Fitting a nanobody to a bacterial DUF4177 protein

A binder that covers a mixed surface must bury nonpolar groups while finding partners for the charges and backbone groups it takes out of water. The site considered here, on a bacterial DUF4177 domain-containing protein, poses this problem across a helix bearing both charged and aliphatic side chains, a neighbouring strand and polar loops.

The target sequence is: MSTITGEWKYKVVGTSPIATRKDMLILQRALGLEGKNGWELVSFIPNPDSDAPCFYVLKKSKDSPIANLP

The starting nanobody is: QVQLVESGGGSVQAGGSLRLSCAASGQISRIFTMGWFRQAPGKEREGVAALRREDGTTYYADSVKGRFTVSLDNAKNTVYLQMNSLKPEDTALYYCAAFRFSILDPTRPEDYDYWGQGTQVTVSA

This is the structural model for those sequences.
Amino acid sequence: MSTITGEWKYKVVGTSPIATRKDMLILQRALGLEGKNGWELVSFIPNPDSDAPCFYVLKKSKDSPIANLP
Amino acid sequence: QVQLVESGGGSVQAGGSLRLSCAASGQISRIFTMGWFRQAPGKEREGVAALRREDGTTYYADSVKGRFTVSLDNAKNTVYLQMNSLKPEDTALYYCAAFRFSILDPTRPEDYDYWGQGTQVTVSA
């Protein structure tokens, strides 16, 4: 029997700025695939430098039945 | 803006090994996925292997699992494809590709932004 920890796993994913309809659909699909592994979007971190990448933060409960998925 | 140059292709007998290299140059700070595709005559281009640069997560097509290994040398901005136990069915033009997004399912060629010229791999029976 697993003990409820109340703890979270986090990961940070890099991305190019979202500029086109194609980019928007790619991000939607990427987040959908992450969701299949239990990851929930927390925040999107834009970069004011247009040549630099953006990042988003995902979280997953360590108590999730799929916590061990990547 | 990003150039990809493949090398390492050639002819080998079945059971042999080859190592492909793909050197990336240019605006590589926005490249989050690098991968290998292949296209045999009369067939559609298919994803072979890919690597997410941030965490080293890899993907392999079922037909190459256990035989092929993708890896990255960050210092040289070079991705490799080690191909072992080659079969005639692996004969194809192999392309390096790079993608501005980090994604778990890197099998769709239409998503990739940058492509190399291709390097031929021929495996004889």

Every complex here is modelled and every outcome predicted, not measured. Residues are numbered sequentially along each chain, without an antibody numbering scheme. Each candidate carries substitutions in the binder and is compared with the parent sequence, meaning the best design so far.

Were the binder to take on E54→P in CDR2, the predicted result would be a loss of binding. The glutamate rests against target V13 and hydrogen-bonds to the backbone of G14, whereas the proline variant cannot be placed reliably. Proline has no polar side chain and restricts the loop, and either property could be responsible.

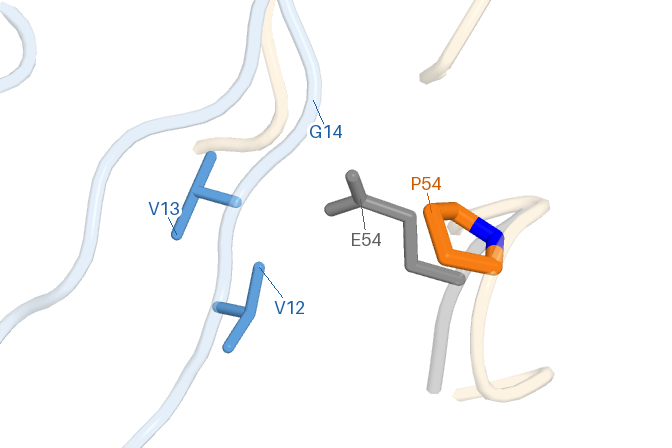
Binder E54→P beside target V12, V13 and G14, with the old side chain gray, the new one orange and target residues blue. Only one of the repeated predictions is pictured each time, with dashes for its possible hydrogen bonds; a bond that most other predictions lack is treated as absent in the text.

With F101→Y, D105→E, R108→L and D111→R in CDR3, the binder is expected to hold the target less firmly, and its position becomes uncertain. In the parent sequence, F101 lies among target T15, I18, D23 and I26, while the other three sit near target R29. Reversing the charge of binder D111 would spoil its salt bridge to that arginine, but no single substitution can be blamed.

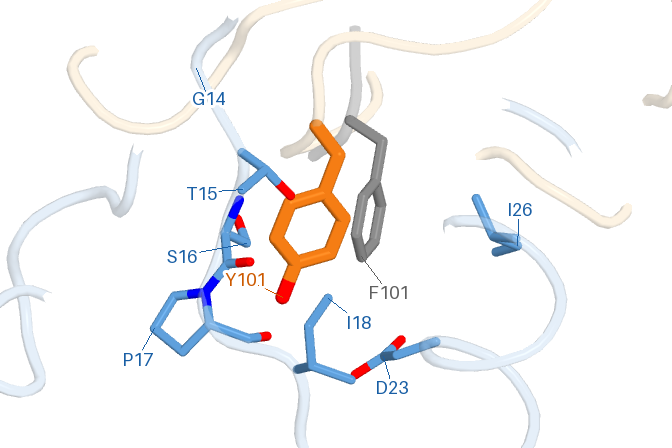
Binder F101→Y, overlaid on the parent pose, near target T15, I18, D23 and I26.

Carrying F32→E in CDR1, the binder is predicted to bind worse than the parent sequence. The phenyl ring covers target G14, T15 and P53, and no dependable complex emerges with glutamate. This patch offers no positive partner, so burying a carboxylate there is probably costly.

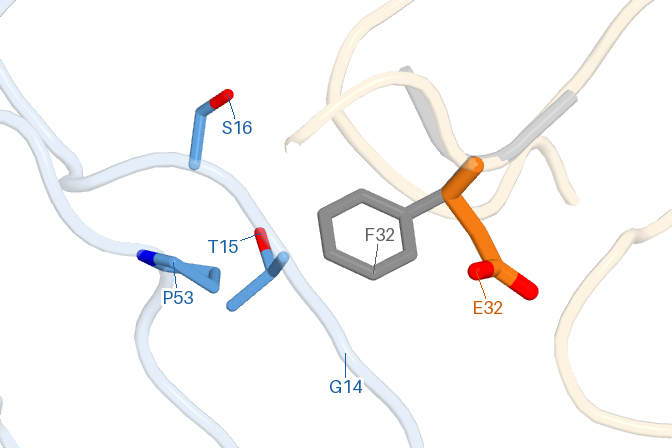
Binder F32→E, overlaid on the parent pose, near target G14, T15 and P53.

For D105→M in CDR3, the computed binding outlook is likely negative. The aspartate only grazes target R29 and L33, yet the methionine variant has no well-defined placement. Such light contacts do not explain the loss, although a negative charge near the target's arginine may be useful.

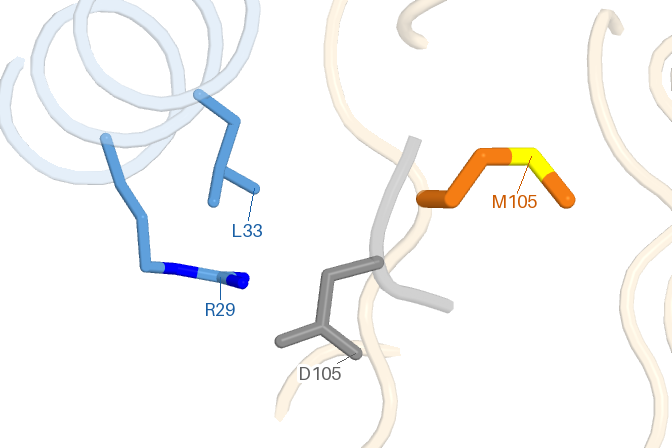
Binder D105→M, overlaid on the parent pose, near target R29 and L33.

Were the binder to adopt R30→L, F32→V, E54→Q and S102→Y, predicted binding would fall. Binder R30 hydrogen-bonds to the backbone of target S50 and D51, which a leucine side chain cannot do. Binder F32 and E54 meet the target strand, and S102 brushes both strand and helix, where tyrosine may lack room. The new complex is too uncertain to separate these effects.

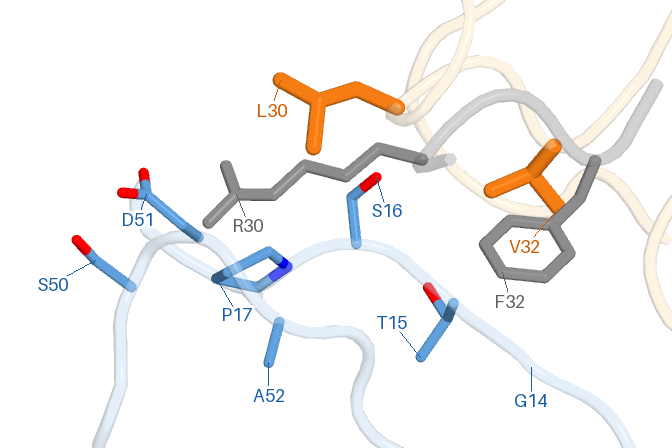
Binder R30→L and F32→V near target G14, T15, P17, S50 and D51.

With F99→W, F101→Q, D105→E and D111→Q, the modelled hold on the target is weaker. Both original phenylalanines lean on target I26, and both aspartates lie near target R29. The candidate, which finds no convincing placement, enlarges one ring, replaces the other with an amide and removes the charge behind binder D111's salt bridge. Any of these might contribute.

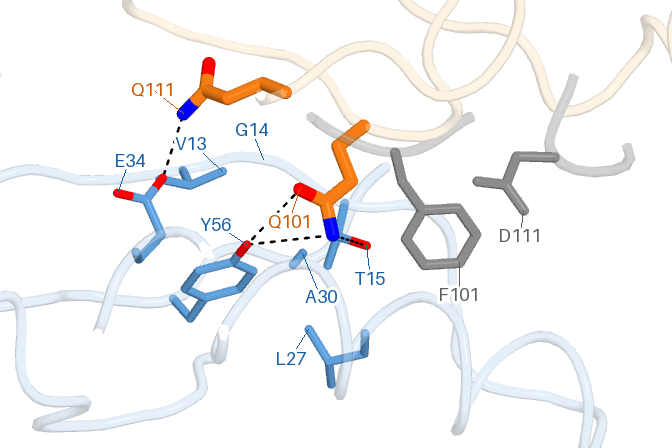
Binder F101→Q and D111→Q with target V13, T15, L27, A30, E34 and Y56.

Carrying R52→P, F99→W, F101→L and I103→L, the binder is expected to fall short of the parent sequence. Removing binder R52 could ease repulsion from target K11, but it also puts proline into CDR2. The other substitutions reshape the nonpolar face that meets target I26, A30 and L33. Without a trustworthy model of the new contacts, the cause stays open.

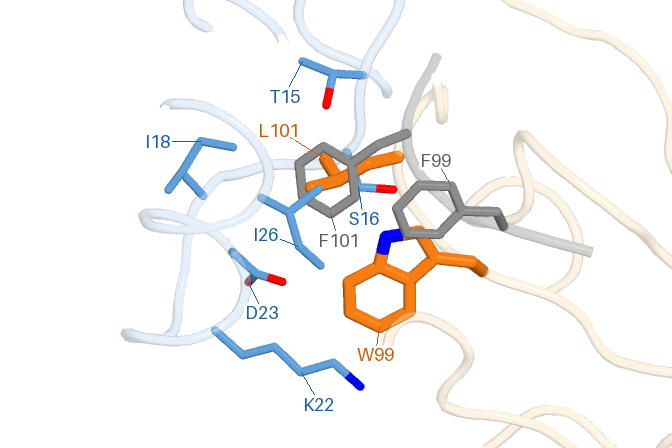
Binder F101→L and F99→W near target I18, K22, D23 and I26.

The predicted outlook for R100→S in CDR3 is unfavorable. The arginine forms a salt bridge with target D23, while its backbone hydrogen-bonds to target S16. Serine could in principle keep the backbone bonding, yet the variant has no reliable docking position, which suggests that the long, positive side chain matters.

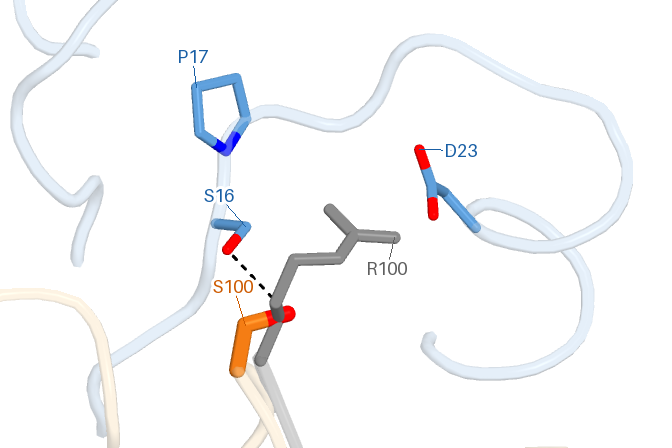
Binder R100→S near target S16, P17 and D23.

Were the binder to take on R108→P in CDR3, the computed result would be an improvement in binding. The arginine presses against the like-charged target R29, whereas proline makes no lasting contact. Elsewhere, binder R30 gains contacts with target S50 and A52, and binder F101 loses touch with target T15. Relief of repulsion or a change in loop shape may help in this setting. This candidate becomes the parent sequence.

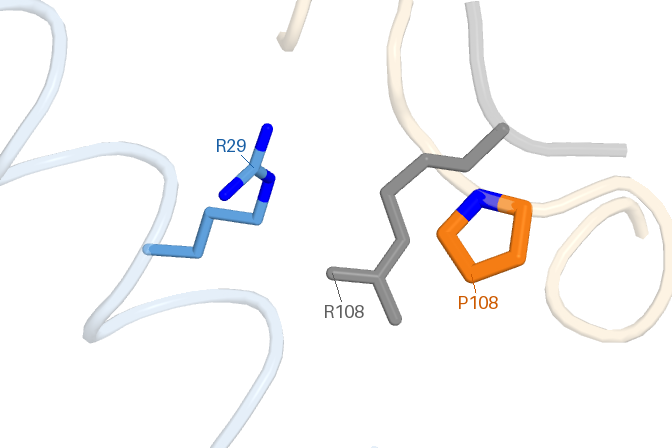
Binder R108→P beside target R29.

With S29→W, F32→L, E54→Q and D55→R, the binder is predicted to grip less firmly. Binder positions 29 and 54 keep their hydrogen bonds to the target backbone, but leucine reaches only T15 of the target patch that the ring covered. The new arginine approaches target K11, a like charge. Binder R30 gains a salt bridge to target D51 while losing contacts with P17, S50 and A52, so several causes are plausible.

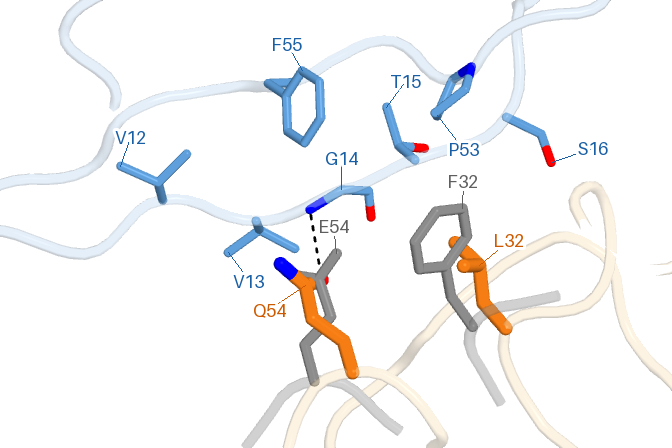
Binder F32→L and E54→Q near target V13, G14, T15 and P53.

Carrying F32→L, F101→W, S102→I and E110→T, the binder is computed to bind far worse than the parent sequence and cannot be positioned with confidence. The candidate removes the ring over target G14 and P53, enlarges adjacent CDR3 residues between the target's strand and helix, and replaces a residue whose backbone bonds to target K22. Crowding is one possible cause.

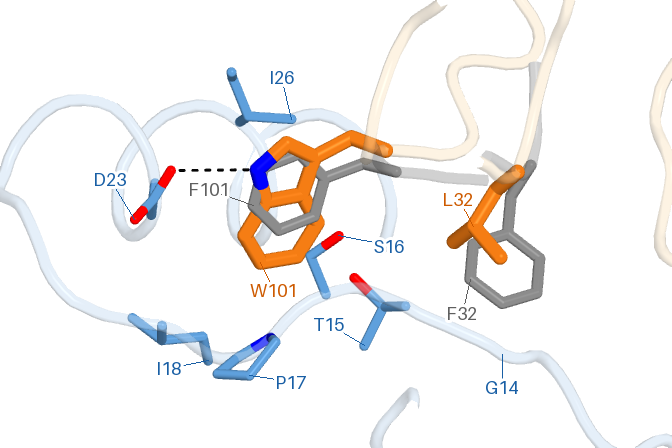
Binder F101→W and F32→L near target G14, T15, S16, D23 and I26.

For Q27→K in CDR1, the modelled binding outlook is likely neutral. A hydrogen bond to target D51 gives way to a salt bridge and close contact with the same residue. The ion pair may gain little once the cost of shedding water is paid. The substitution is not carried forward.

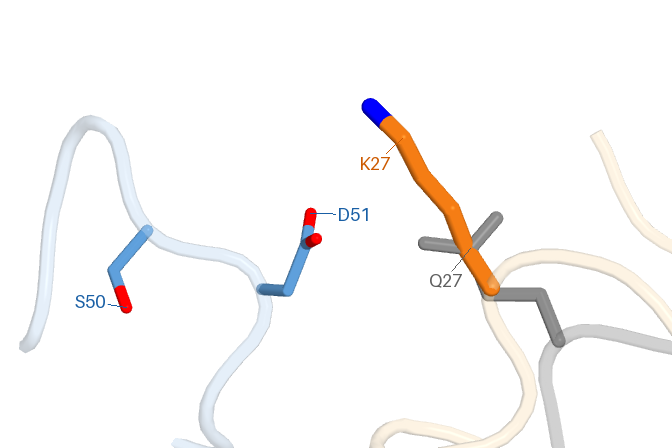
Binder Q27→K beside target S50 and D51.

Were the binder to adopt R30→Q, R52→K, D55→P and D111→Y, weaker binding would be expected. Binder Q30 keeps the backbone hydrogen bond to target S16 but loses arginine's contacts with target P17, D49, S50 and A52. Binder K52 lacks the parent's salt bridge to target E34, position 55 stays out of contact, and Y111 hydrogen-bonds to target R29. The lost loop contacts are a reasonable suspect, though not tested alone.

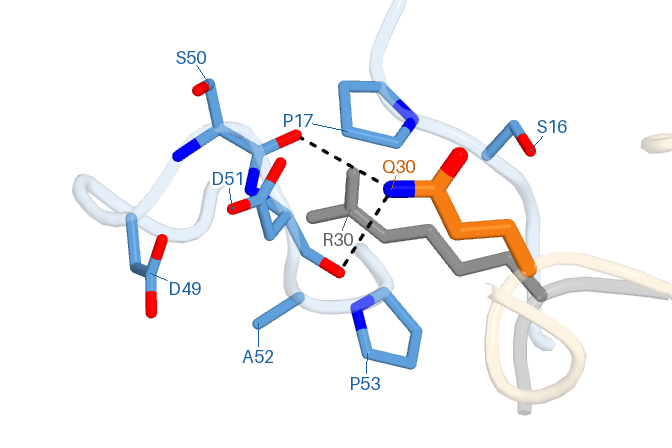
Binder R30→Q near target S16, P17, D49, S50 and A52.

With F99→L in CDR3, the binder is predicted to hold the target far more firmly. The ring sits against target I26, while leucine only skims it. Binder F101 also loses contact with target I18, and binder D113 approaches the like-charged target D23. These contacts do not explain so large a gain; perhaps the smaller side chain lets the loop settle more comfortably. L99 joins P108 in the parent sequence.

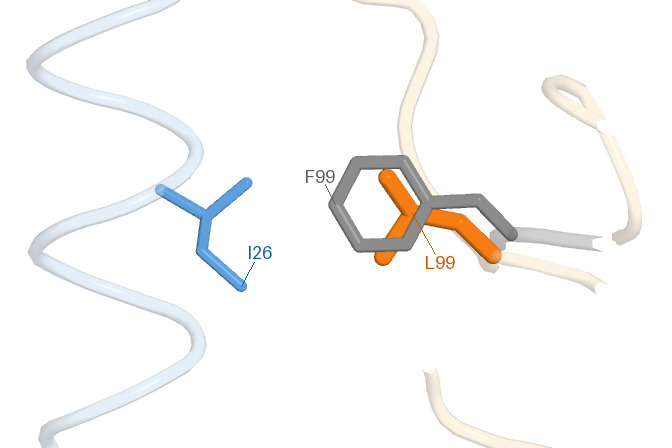
Binder F99→L beside target I26.

Carrying F101→Y alone, the binder is modelled as binding far worse than the parent sequence. Tyrosine keeps the ring's contacts with target S16, D23 and I26 and adds a hydrogen bond to D23. However, the backbone of binder R30 loses its bond to target S16, and binder D113 moves away from target D23. Accommodating the hydroxyl may shift the interface at a cost that the new bond cannot repay.

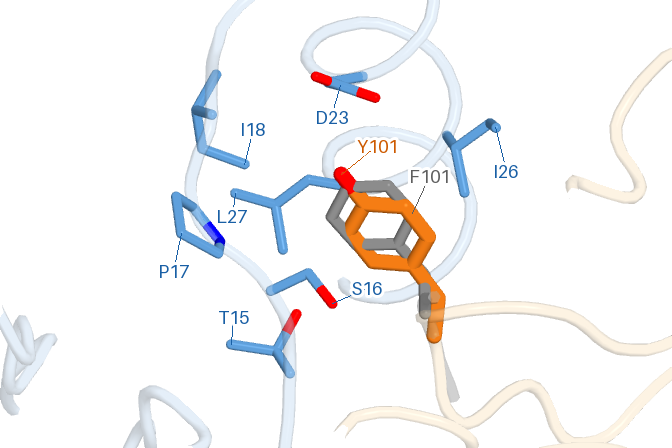
Binder F101→Y near target S16, I18, D23, I26 and L27.

For R52→N, I103→L, T107→P and P108→R, the predicted outlook is positive, and the candidate becomes the parent sequence. Binder N52 gives up both the repulsion from target K11 and the salt bridge to E34. Binder L103 retains contact with target R29 and A30 but not L33, and binder P107 loses threonine's faint touch on R29. Binder D113 gains a salt bridge to target K22. The restored binder R108 again meets target R29, so this like-charge pairing appears tolerable in some settings. No substitution can take individual credit.

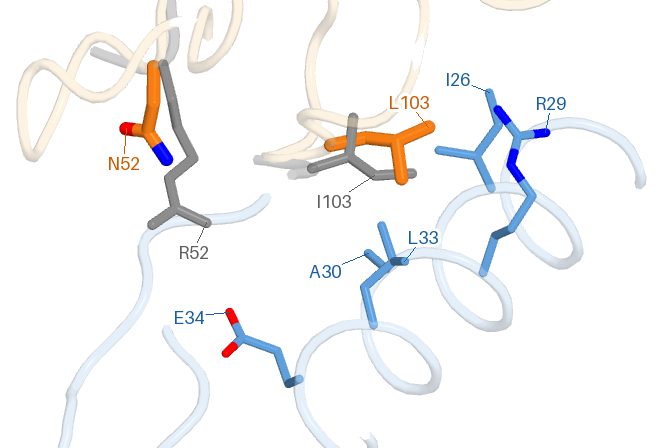
Binder I103→L and R52→N near target R29, A30, L33 and E34.

This last candidate is the best overall, with a confidently modelled interface and far better predicted binding than the start. It carries R52→N, F99→L, I103→L and T107→P, with position 108 back at arginine.

Its sequence is: QVQLVESGGGSVQAGGSLRLSCAASGQISRIFTMGWFRQAPGKEREGVAALNREDGTTYYADSVKGRFTVSLDNAKNTVYLQMNSLKPEDTALYYCAALRFSLLDPPRPEDYDYWGQGTQVTVSA

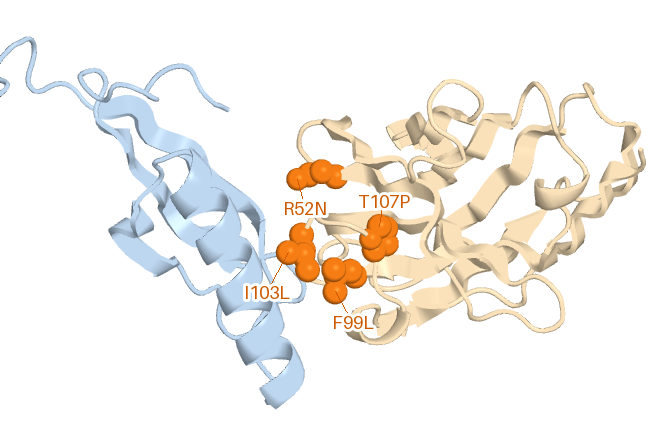
The final complex, with the target pale blue, the binder pale orange and side chains that differ from the start as orange spheres.

Against the target's strand and loops, the predictions favor a binder with an aromatic F32 covering target G14, T15 and P53, and with E54 bonding to the strand backbone. They also support keeping binder R30, which reaches the backbone of target S50 and A52, although it is only ever replaced alongside other residues.

Against the helix, they favor binder R100 paired with target D23, phenylalanine at 101 beside target I26, and the smaller leucine at 99. The best design also sets an aliphatic residue at 103 against target A30 and meets the helix's positive charges with aspartates: binder D105 and D111 pair with target R29, and binder D113 with target K22.

The predictions disfavor glutamate at binder position 32, proline at 54, serine at 100, methionine at 105 and especially tyrosine at 101. Extra contacts alone are a poor guide on this surface, since predicted binding falls sharply with an added hydrogen bond at position 101 and rises sharply with a lighter touch at 99.